# A nanobody against a DUF5988 family protein from Streptomyces

The target is a DUF5988 family protein from unclassified Streptomyces, and the sequence used here may be one domain of it. The binder is a nanobody, a single antibody domain of 125 residues that meets its target mainly through three loops, CDR1, CDR2 and CDR3. Every structure described here, and every gain, loss or draw in binding, is a computed estimate and not a laboratory measurement. Residues are numbered sequentially along each chain, not by an antibody scheme.

Target sequence: MKPANVNTILRGGSMGSKPVDERLFHVKDPAEDVLKIFLGNRYEHYYPTVDVEELDGRALHIFDWSHNTYVAE

Starting nanobody sequence: QVQLVESGGGVVQTGDSLMLSCTVSGHTFGDFTVGWFRQTPRKQREFVAAIRWLDGSTIYGNSVKGRFTVSRDNAKNMVYLRMNSLKPEDTAVYFCAVNLAMGQDESDENVYNYWGQGTQVTVSS

In the starting model, the nanobody lies across a target strand running from Leu35 to Leu39, with nearby loops and a helix at the edges. From CDR1, Phe29 packs against Met15, Lys18, Ile37 and Leu39 of the target, and Asp31 rests on Phe38. Leu54 of CDR2 also meets Phe38. CDR3 covers the other side: Ala101 sits against Phe25, Met102 pairs its backbone with that of Lys36 while packing on Lys36, Phe38 and Tyr43, Gln104 lies on Leu35, and Asn110 hydrogen-bonds to Asn5 and packs on His26. Two framework residues complete the picture. Trp115 covers Met1, while Arg45 sits near Lys2, a pairing of like charges. Each step below edits the best design so far and is compared with it.

1. Step 1 changes asparagine 110 to threonine, in CDR3. The edited design is predicted to bind more weakly, so the starting design stays in place. Asn110 hydrogen-bonds to the target's Asn5 and packs on His26, whereas the model cannot place Thr110 reliably. Threonine is the shorter side chain, which may leave it less able to fill the space between these two target residues.

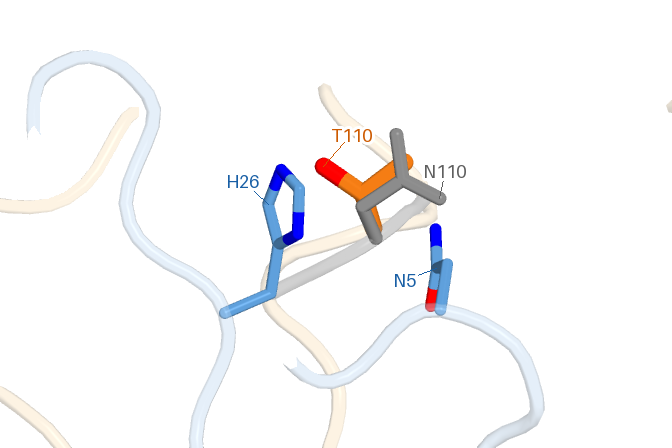
Asparagine 110 to threonine, with the old side chain in gray, the new one in orange, and the target's Asn5 and His26 in blue. Dashes in these pictures mark polar contacts in a single prediction; only those that persist from model to model count as bonds in the text.

2. Step 2 changes tyrosine 114 to phenylalanine, near the end of CDR3. Computed binding goes up by a large margin, and the edit is carried forward. Tyr114 only grazes the target's Glu22, while Phe114 packs on both Asp21 and Glu22. Contacts also shift elsewhere: binder Thr28 gains a hydrogen bond to Lys18, the backbones of Gly30 and target Phe38 pair, and Gln104 trades its packing on Leu35 for a hydrogen bond to the backbone of His26. Phenylalanine keeps the aromatic ring but drops the polar hydroxyl, which may let it settle more closely here.

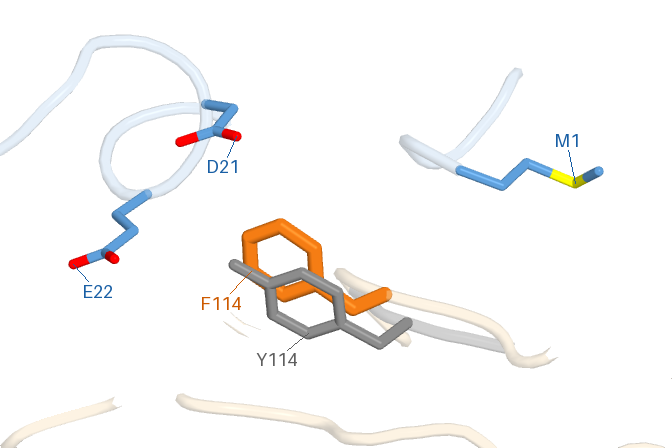
Tyrosine 114 to phenylalanine, beside the target's Met1, Asp21 and Glu22.

3. Step 3 changes alanine 101 to isoleucine, in CDR3. Predicted binding is far weaker, and the edit is dropped. The small Ala101 packs on the target's Phe25, but the model finds no dependable position for Ile101. The likely difficulty is size, since isoleucine is much bulkier than alanine.

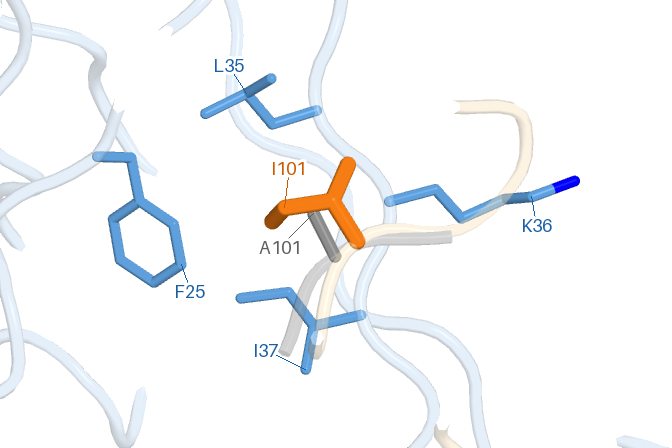
Alanine 101 to isoleucine, with the target's Phe25, Leu35, Lys36 and Ile37.

4. Step 4 makes two edits, glycine 30 to methionine in CDR1 and tyrosine 112 to asparagine in CDR3. The pair is predicted to bind more weakly, and neither edit is kept. Gly30 pairs its backbone with that of the target's Phe38; Met30 loses this bond but lays its side chain on Phe38 and Gly40. Tyr112 is only just within reach of Pro3, and Asn112 has no lasting contact. The lost backbone bond may matter, but the two edits came together and their effects cannot be separated.

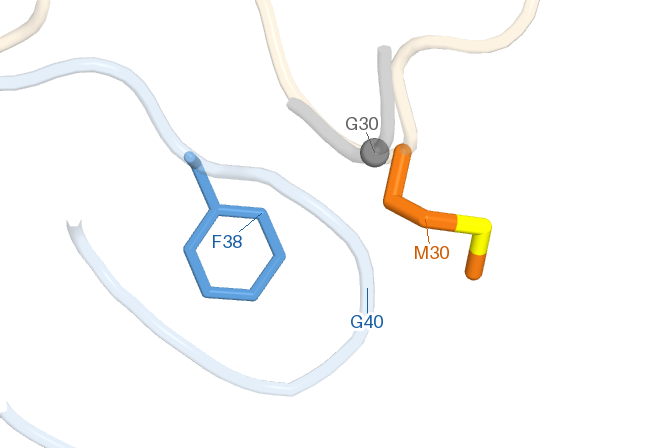
Glycine 30 to methionine, near the target's Phe38 and Gly40.

5. Step 5 changes asparagine 110 to aspartate. Computed binding is essentially unchanged, and the best design so far keeps its asparagine. Asn110 now packs on the target's Asn5 and His26 and hydrogen-bonds to Asn5. Asp110 keeps the packing and loses the bond. The two side chains are nearly the same size, which may explain why aspartate is tolerated where the shorter threonine of step 1 is not.

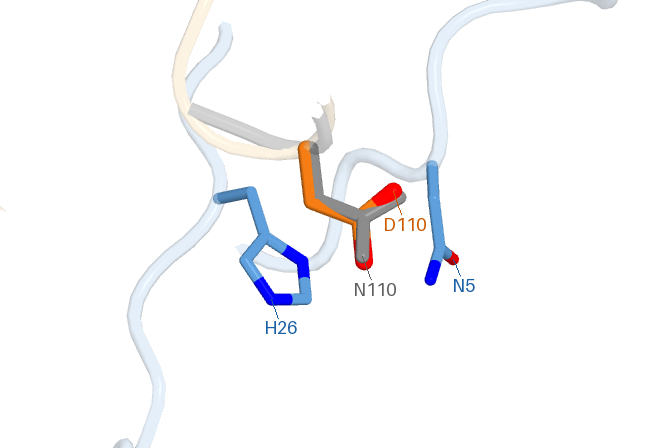
Asparagine 110 to aspartate, facing the target's Asn5 and His26.

6. Step 6 changes leucine 54 to proline, in CDR2. The result is predicted to bind more weakly and is set aside. Leu54 packs on the target's Phe38, while Pro54 holds no stable contact, although neighboring Trp53 moves onto Phe38 instead. The disturbance reaches CDR1, where Thr28 loses its hydrogen bond to Lys18, Phe29 its packing on Ile37, and Gly30 its backbone bond with Phe38. These wider losses probably contribute to the drop.

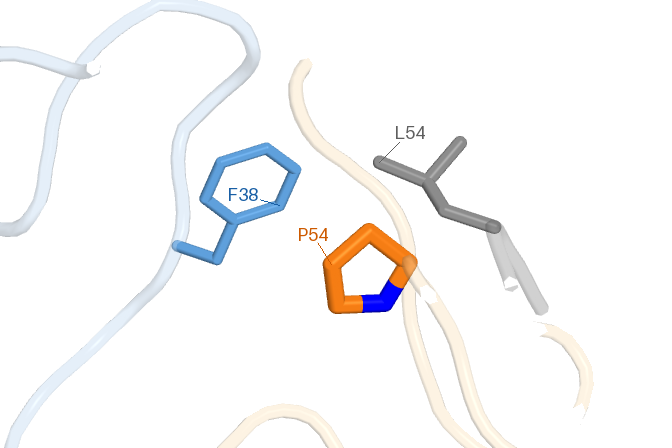
Leucine 54 to proline, next to the target's Phe38.

7. Step 7 changes glutamine 104 to isoleucine, in CDR3. It makes no real difference to predicted binding, and glutamine stays. The side chain of Gln104 hydrogen-bonds to the backbone of the target's His26; Ile104, which is nonpolar, has no such bond and no steady contact of another kind. That single hydrogen bond therefore seems to count for little in the prediction.

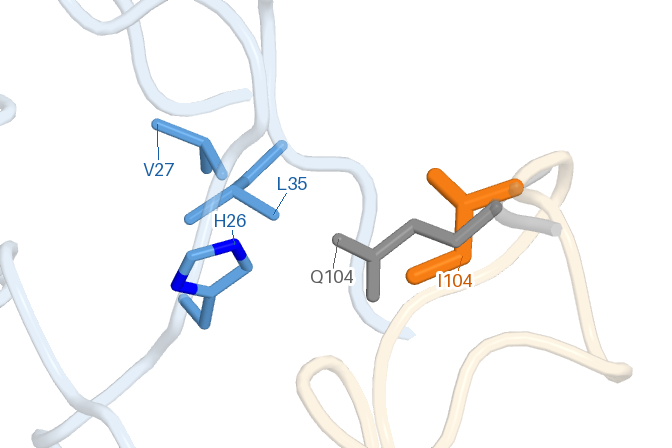
Glutamine 104 to isoleucine, with the target's His26, Val27 and Leu35.

8. Step 8 changes glycine 26 to proline, at the start of CDR1. Predicted binding stays level, and the edit is not adopted. Gly26 is at most a marginal neighbor of the target's Glu22, and Pro26 has no firm contact either. With so little interface at stake, a neutral result is unsurprising.

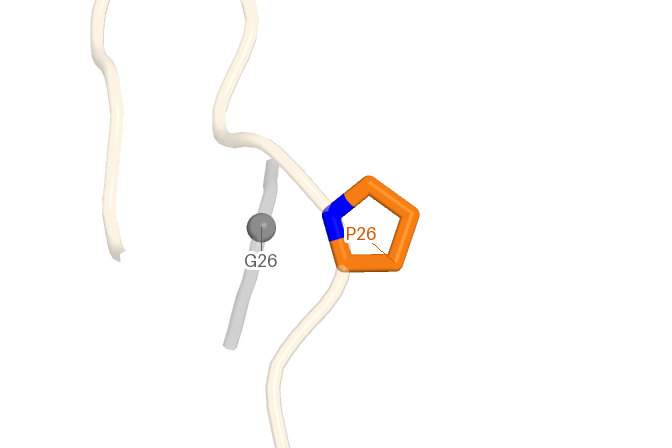
Glycine 26 to proline, with the old binder laid onto the new pose and no target residue close enough to draw.

9. Step 9 makes two edits, leucine 54 to isoleucine in CDR2 and asparagine 110 to aspartate in CDR3. Together they leave computed binding about where it was, and the best design so far stands. Leu54 packs on the target's Phe38, whereas Ile54 makes no steady contact. Asp110 again packs on Asn5 and His26 without the hydrogen bond to Asn5. As aspartate 110 is neutral alone in step 5, isoleucine 54 appears to cost little, perhaps because it matches leucine in size and greasiness.

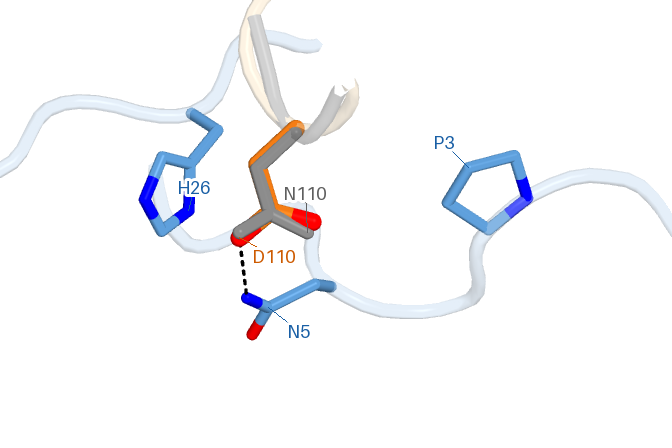
Asparagine 110 to aspartate, shown with the target's Pro3, Asn5 and His26.

10. Step 10 changes tyrosine 112 to leucine, in CDR3. Computed binding goes down sharply, and the tyrosine is retained. Tyr112 brushes the target's Pro3 at most, and Leu112 has no lasting contact. So small a change at the interface does not account for so large a drop, and the cause remains open.

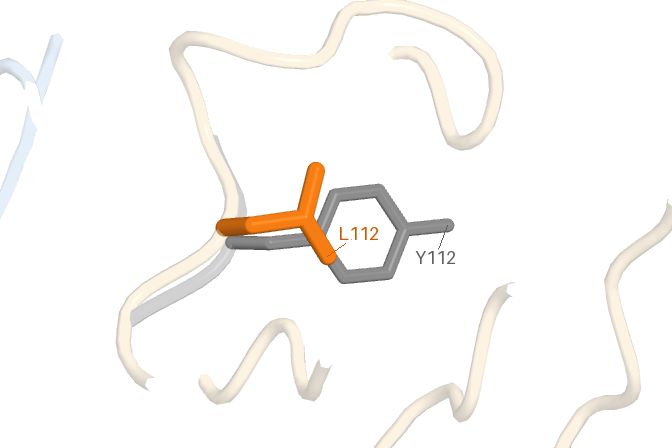
Tyrosine 112 to leucine, where no target residue is close enough to draw.

11. Step 11 makes two edits in CDR3, alanine 101 to valine and phenylalanine 114 to glutamate. The double change is predicted to bind much more weakly and goes no further. Ala101 packs on the target's Phe25, and Phe114 packs on Asp21 and Glu22; the model places neither replacement with any certainty. Glutamate would bring negative charge toward two acidic target residues, a probable source of repulsion, though the share of each edit is unknown.

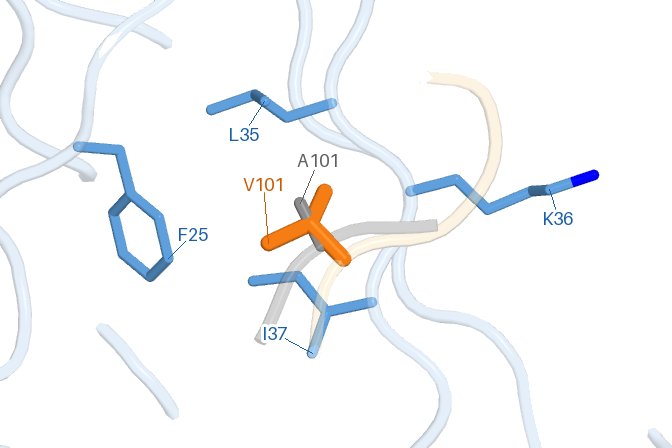
Alanine 101 to valine, with the target's Phe25, Leu35, Lys36 and Ile37.

12. Step 12 changes alanine 101 to tryptophan. Predicted binding is much weaker, and alanine remains. Ala101 packs on the target's Phe25, while the position of Trp101 is too uncertain to interpret. As with isoleucine in step 3, the larger side chain probably does not fit the space that alanine fills.

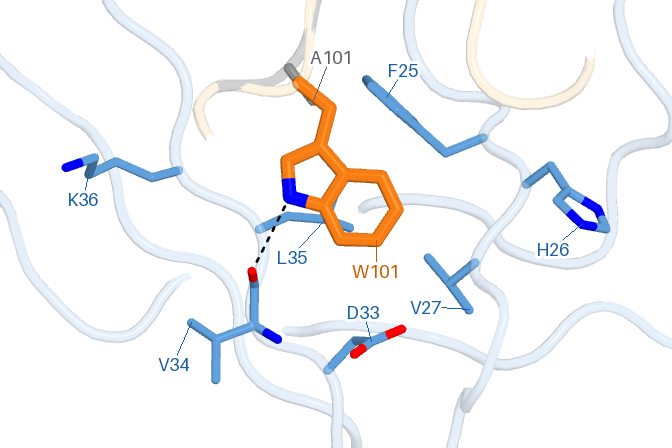
Alanine 101 to tryptophan, among the target's Phe25, His26, Val27, Asp33, Val34, Leu35 and Lys36.

13. Step 13 changes phenylalanine 29 to tyrosine, in CDR1. The edited design is predicted to bind more tightly, and it becomes the best design so far. Phe29 packs on the target's Met15, Lys18, Ile37 and Leu39. Tyr29 keeps all four contacts and adds a hydrogen bond to Glu22. The likely benefit is a polar hydroxyl gained with no loss of the aromatic ring.

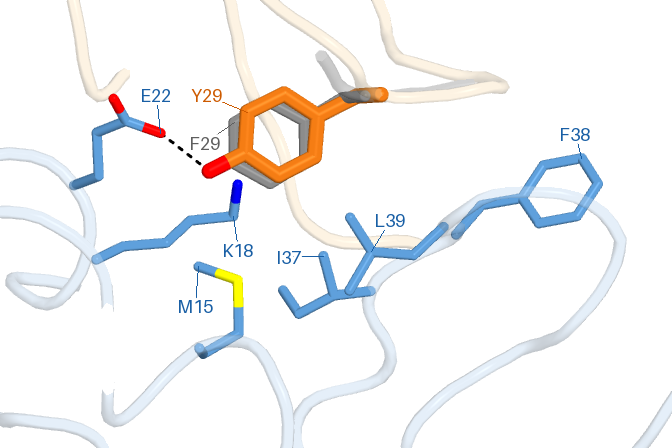
Phenylalanine 29 to tyrosine, with the target's Met15, Lys18, Glu22, Ile37, Phe38 and Leu39.

14. Step 14 changes aspartate 31 to valine, in CDR1. Predicted binding is weaker, and the aspartate is restored. Asp31 packs on the target's Phe38, which Val31 scarcely reaches. Around it, Gln1 moves onto Glu22, Phe32 onto Phe38, and Tyr29 pairs its backbone with that of Gly40. In exchange, Thr28 loses its hydrogen bond to Lys18, and Tyr29 its packing on Met15 and Lys18. On balance, the losses probably outweigh the gains.

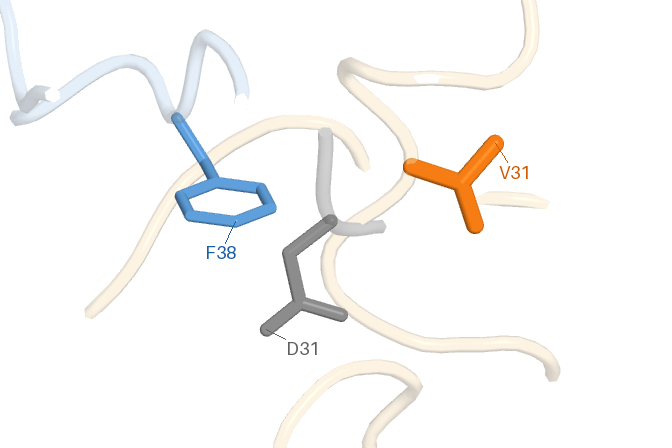
Aspartate 31 to valine, beside the target's Phe38.

15. Step 15 makes two edits, tyrosine 29 to leucine in CDR1 and leucine 100 to tyrosine in CDR3. Computed binding falls heavily, and both are discarded. Tyr29 packs on the target's Met15, Lys18, Ile37 and Leu39 and hydrogen-bonds to Glu22; Leu29 gives up Lys18 and that bond, though Thr28 now bonds to Glu22. Position 100 packs on Phe25 before and after. Gly30 loses its backbone bond with Phe38, and Gln104 its bond to the backbone of His26. Leucine's lack of a ring and hydroxyl may contribute, but the edits are not separated.

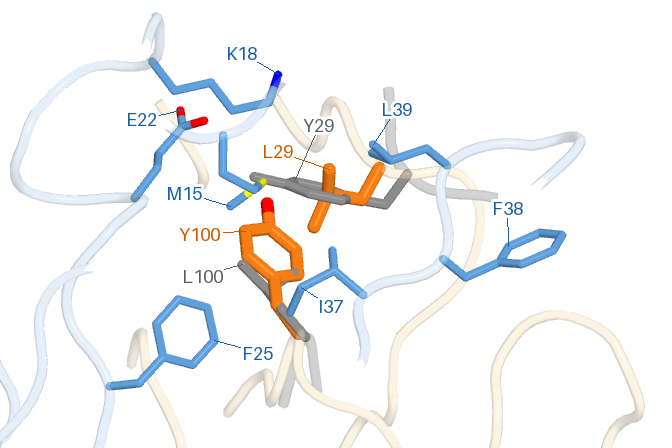
Tyrosine 29 to leucine and leucine 100 to tyrosine, with the target's Met15, Lys18, Glu22, Phe25, Ile37, Phe38 and Leu39.

16. Step 16 makes two neighboring edits in CDR1, tyrosine 29 to histidine and glycine 30 to phenylalanine. The pair is predicted to bind far more weakly and is rejected. Phe30 takes over the packing of Tyr29 on the target's Met15, Lys18, Ile37 and Leu39, while His29 keeps only a backbone bond with Gly40. Asp31 replaces Gly30 in backbone pairing with Phe38, but Thr28 loses its bond to Lys18. Nothing replaces the hydrogen bond from Tyr29 to Glu22, which may be part of the cost of the combined change.

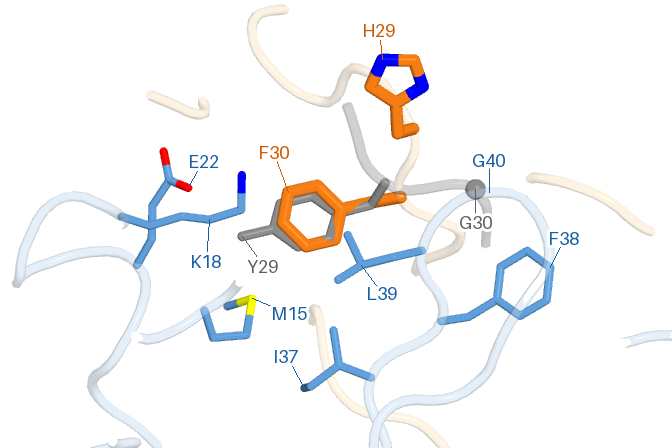
Tyrosine 29 to histidine and glycine 30 to phenylalanine, with the target's Met15, Lys18, Glu22, Ile37, Phe38, Leu39 and Gly40.

17. Step 17 makes two edits, tyrosine 29 to glycine in CDR1 and phenylalanine 114 to leucine in CDR3. Predicted binding is much weaker, and neither is carried forward. Tyr29's packing on the target's Met15, Lys18, Ile37 and Leu39 and its bond to Glu22 all vanish, leaving Gly29 merely near Gly40. Leu114 still packs on Asp21 and Glu22. Gln1 gains Pro19, and Val2 gains packing and a backbone hydrogen bond to Glu22, but Thr28 and Gly30 lose their bonds to Lys18 and Phe38. Glycine's missing side chain is a plausible main cause, though leucine 114 may contribute.

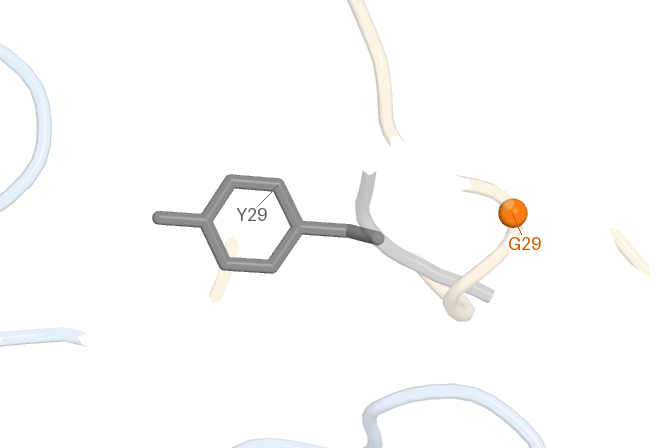
Tyrosine 29 to glycine, with the old binder laid onto the new pose and no target residue close enough to draw.

18. Step 18 changes leucine 100 to tyrosine, in CDR3. By itself, this edit is predicted to bind more weakly, and leucine is kept. Leu100 packs on the target's Phe25, while Tyr100 makes only slight contact with Phe25, Lys36 and Ile37. Tyrosine is larger and more polar, and perhaps suits this greasy spot less well.

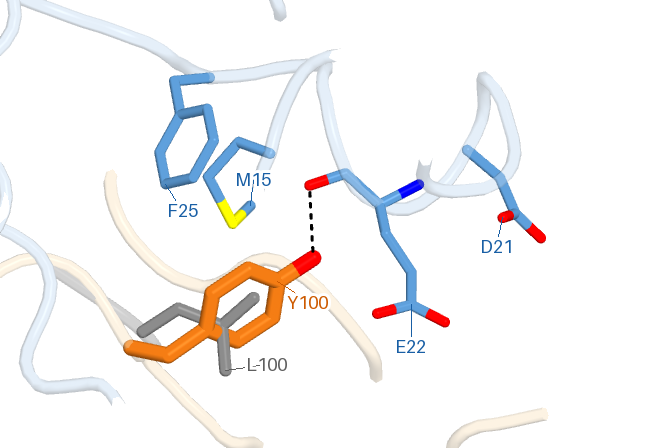
Leucine 100 to tyrosine, with the target's Met15, Asp21, Glu22 and Phe25.

19. Step 19 makes two edits, threonine 28 to serine in CDR1 and asparagine 99 to leucine in CDR3. Together they are predicted to bind more tightly, and both are carried forward. Ser28 keeps threonine's hydrogen bond to the target's Lys18 and adds a backbone pairing with Gly40. Position 99 has no steady target contact before or after. Gln104 loses its bond to the backbone of His26, and Phe114 its packing on Asp21. The new pairing at serine 28 may help, but the contribution of leucine 99 is unresolved.

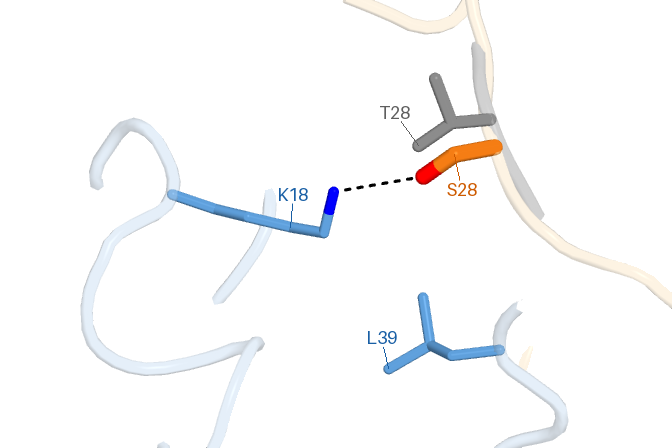
Threonine 28 to serine, near the target's Lys18 and Leu39.

The overall best is the design from step 19, which carries serine 28, tyrosine 29, leucine 99 and phenylalanine 114. It is predicted to bind far more tightly than the starting design.

Final nanobody sequence: QVQLVESGGGVVQTGDSLMLSCTVSGHSYGDFTVGWFRQTPRKQREFVAAIRWLDGSTIYGNSVKGRFTVSRDNAKNMVYLRMNSLKPEDTAVYFCAVLLAMGQDESDENVYNFWGQGTQVTVSS

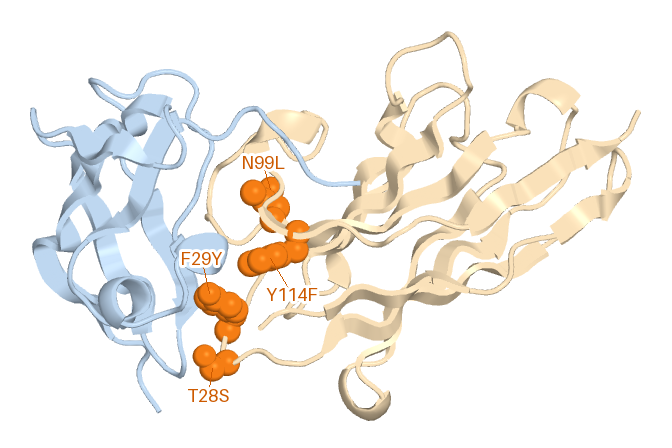
The whole final complex, with the target in pale blue, the binder in pale orange, and the side chains that differ from the start as orange spheres.

What this target wants, as far as the predictions show, is a binder that follows its strand and reaches the acidic patch beside it. In CDR1, position 29 favors tyrosine: an aromatic ring for Met15, Lys18, Ile37 and Leu39, with a hydroxyl for Glu22. Leucine, histidine and glycine there all accompany large losses, though always alongside a second edit. Position 28 suits a small polar residue that bonds to Lys18. Glycine 30 pairs with the backbone of Phe38 and is best left alone, and aspartate 31 is preferred to valine.

In CDR3, position 101 calls for alanine, as every larger side chain tried there coincides with a large loss. Leucine is favored over tyrosine at 100, against Phe25. Phenylalanine at 114 is strongly favored over tyrosine, while glutamate, facing Asp21 and Glu22, is a poor prospect, although it was tried only alongside another edit. Position 110 accepts asparagine or aspartate but not threonine. Tyrosine 112 should stay, even though its contacts do not say why.

Some positions are forgiving. Glutamine 104 and glycine 26 can change with little predicted effect, and position 54 appears to tolerate isoleucine but not proline. The predictions therefore favor keeping the CDR1 contacts intact, avoiding bulk at position 101, and keeping negative charge away from the target's acidic pair.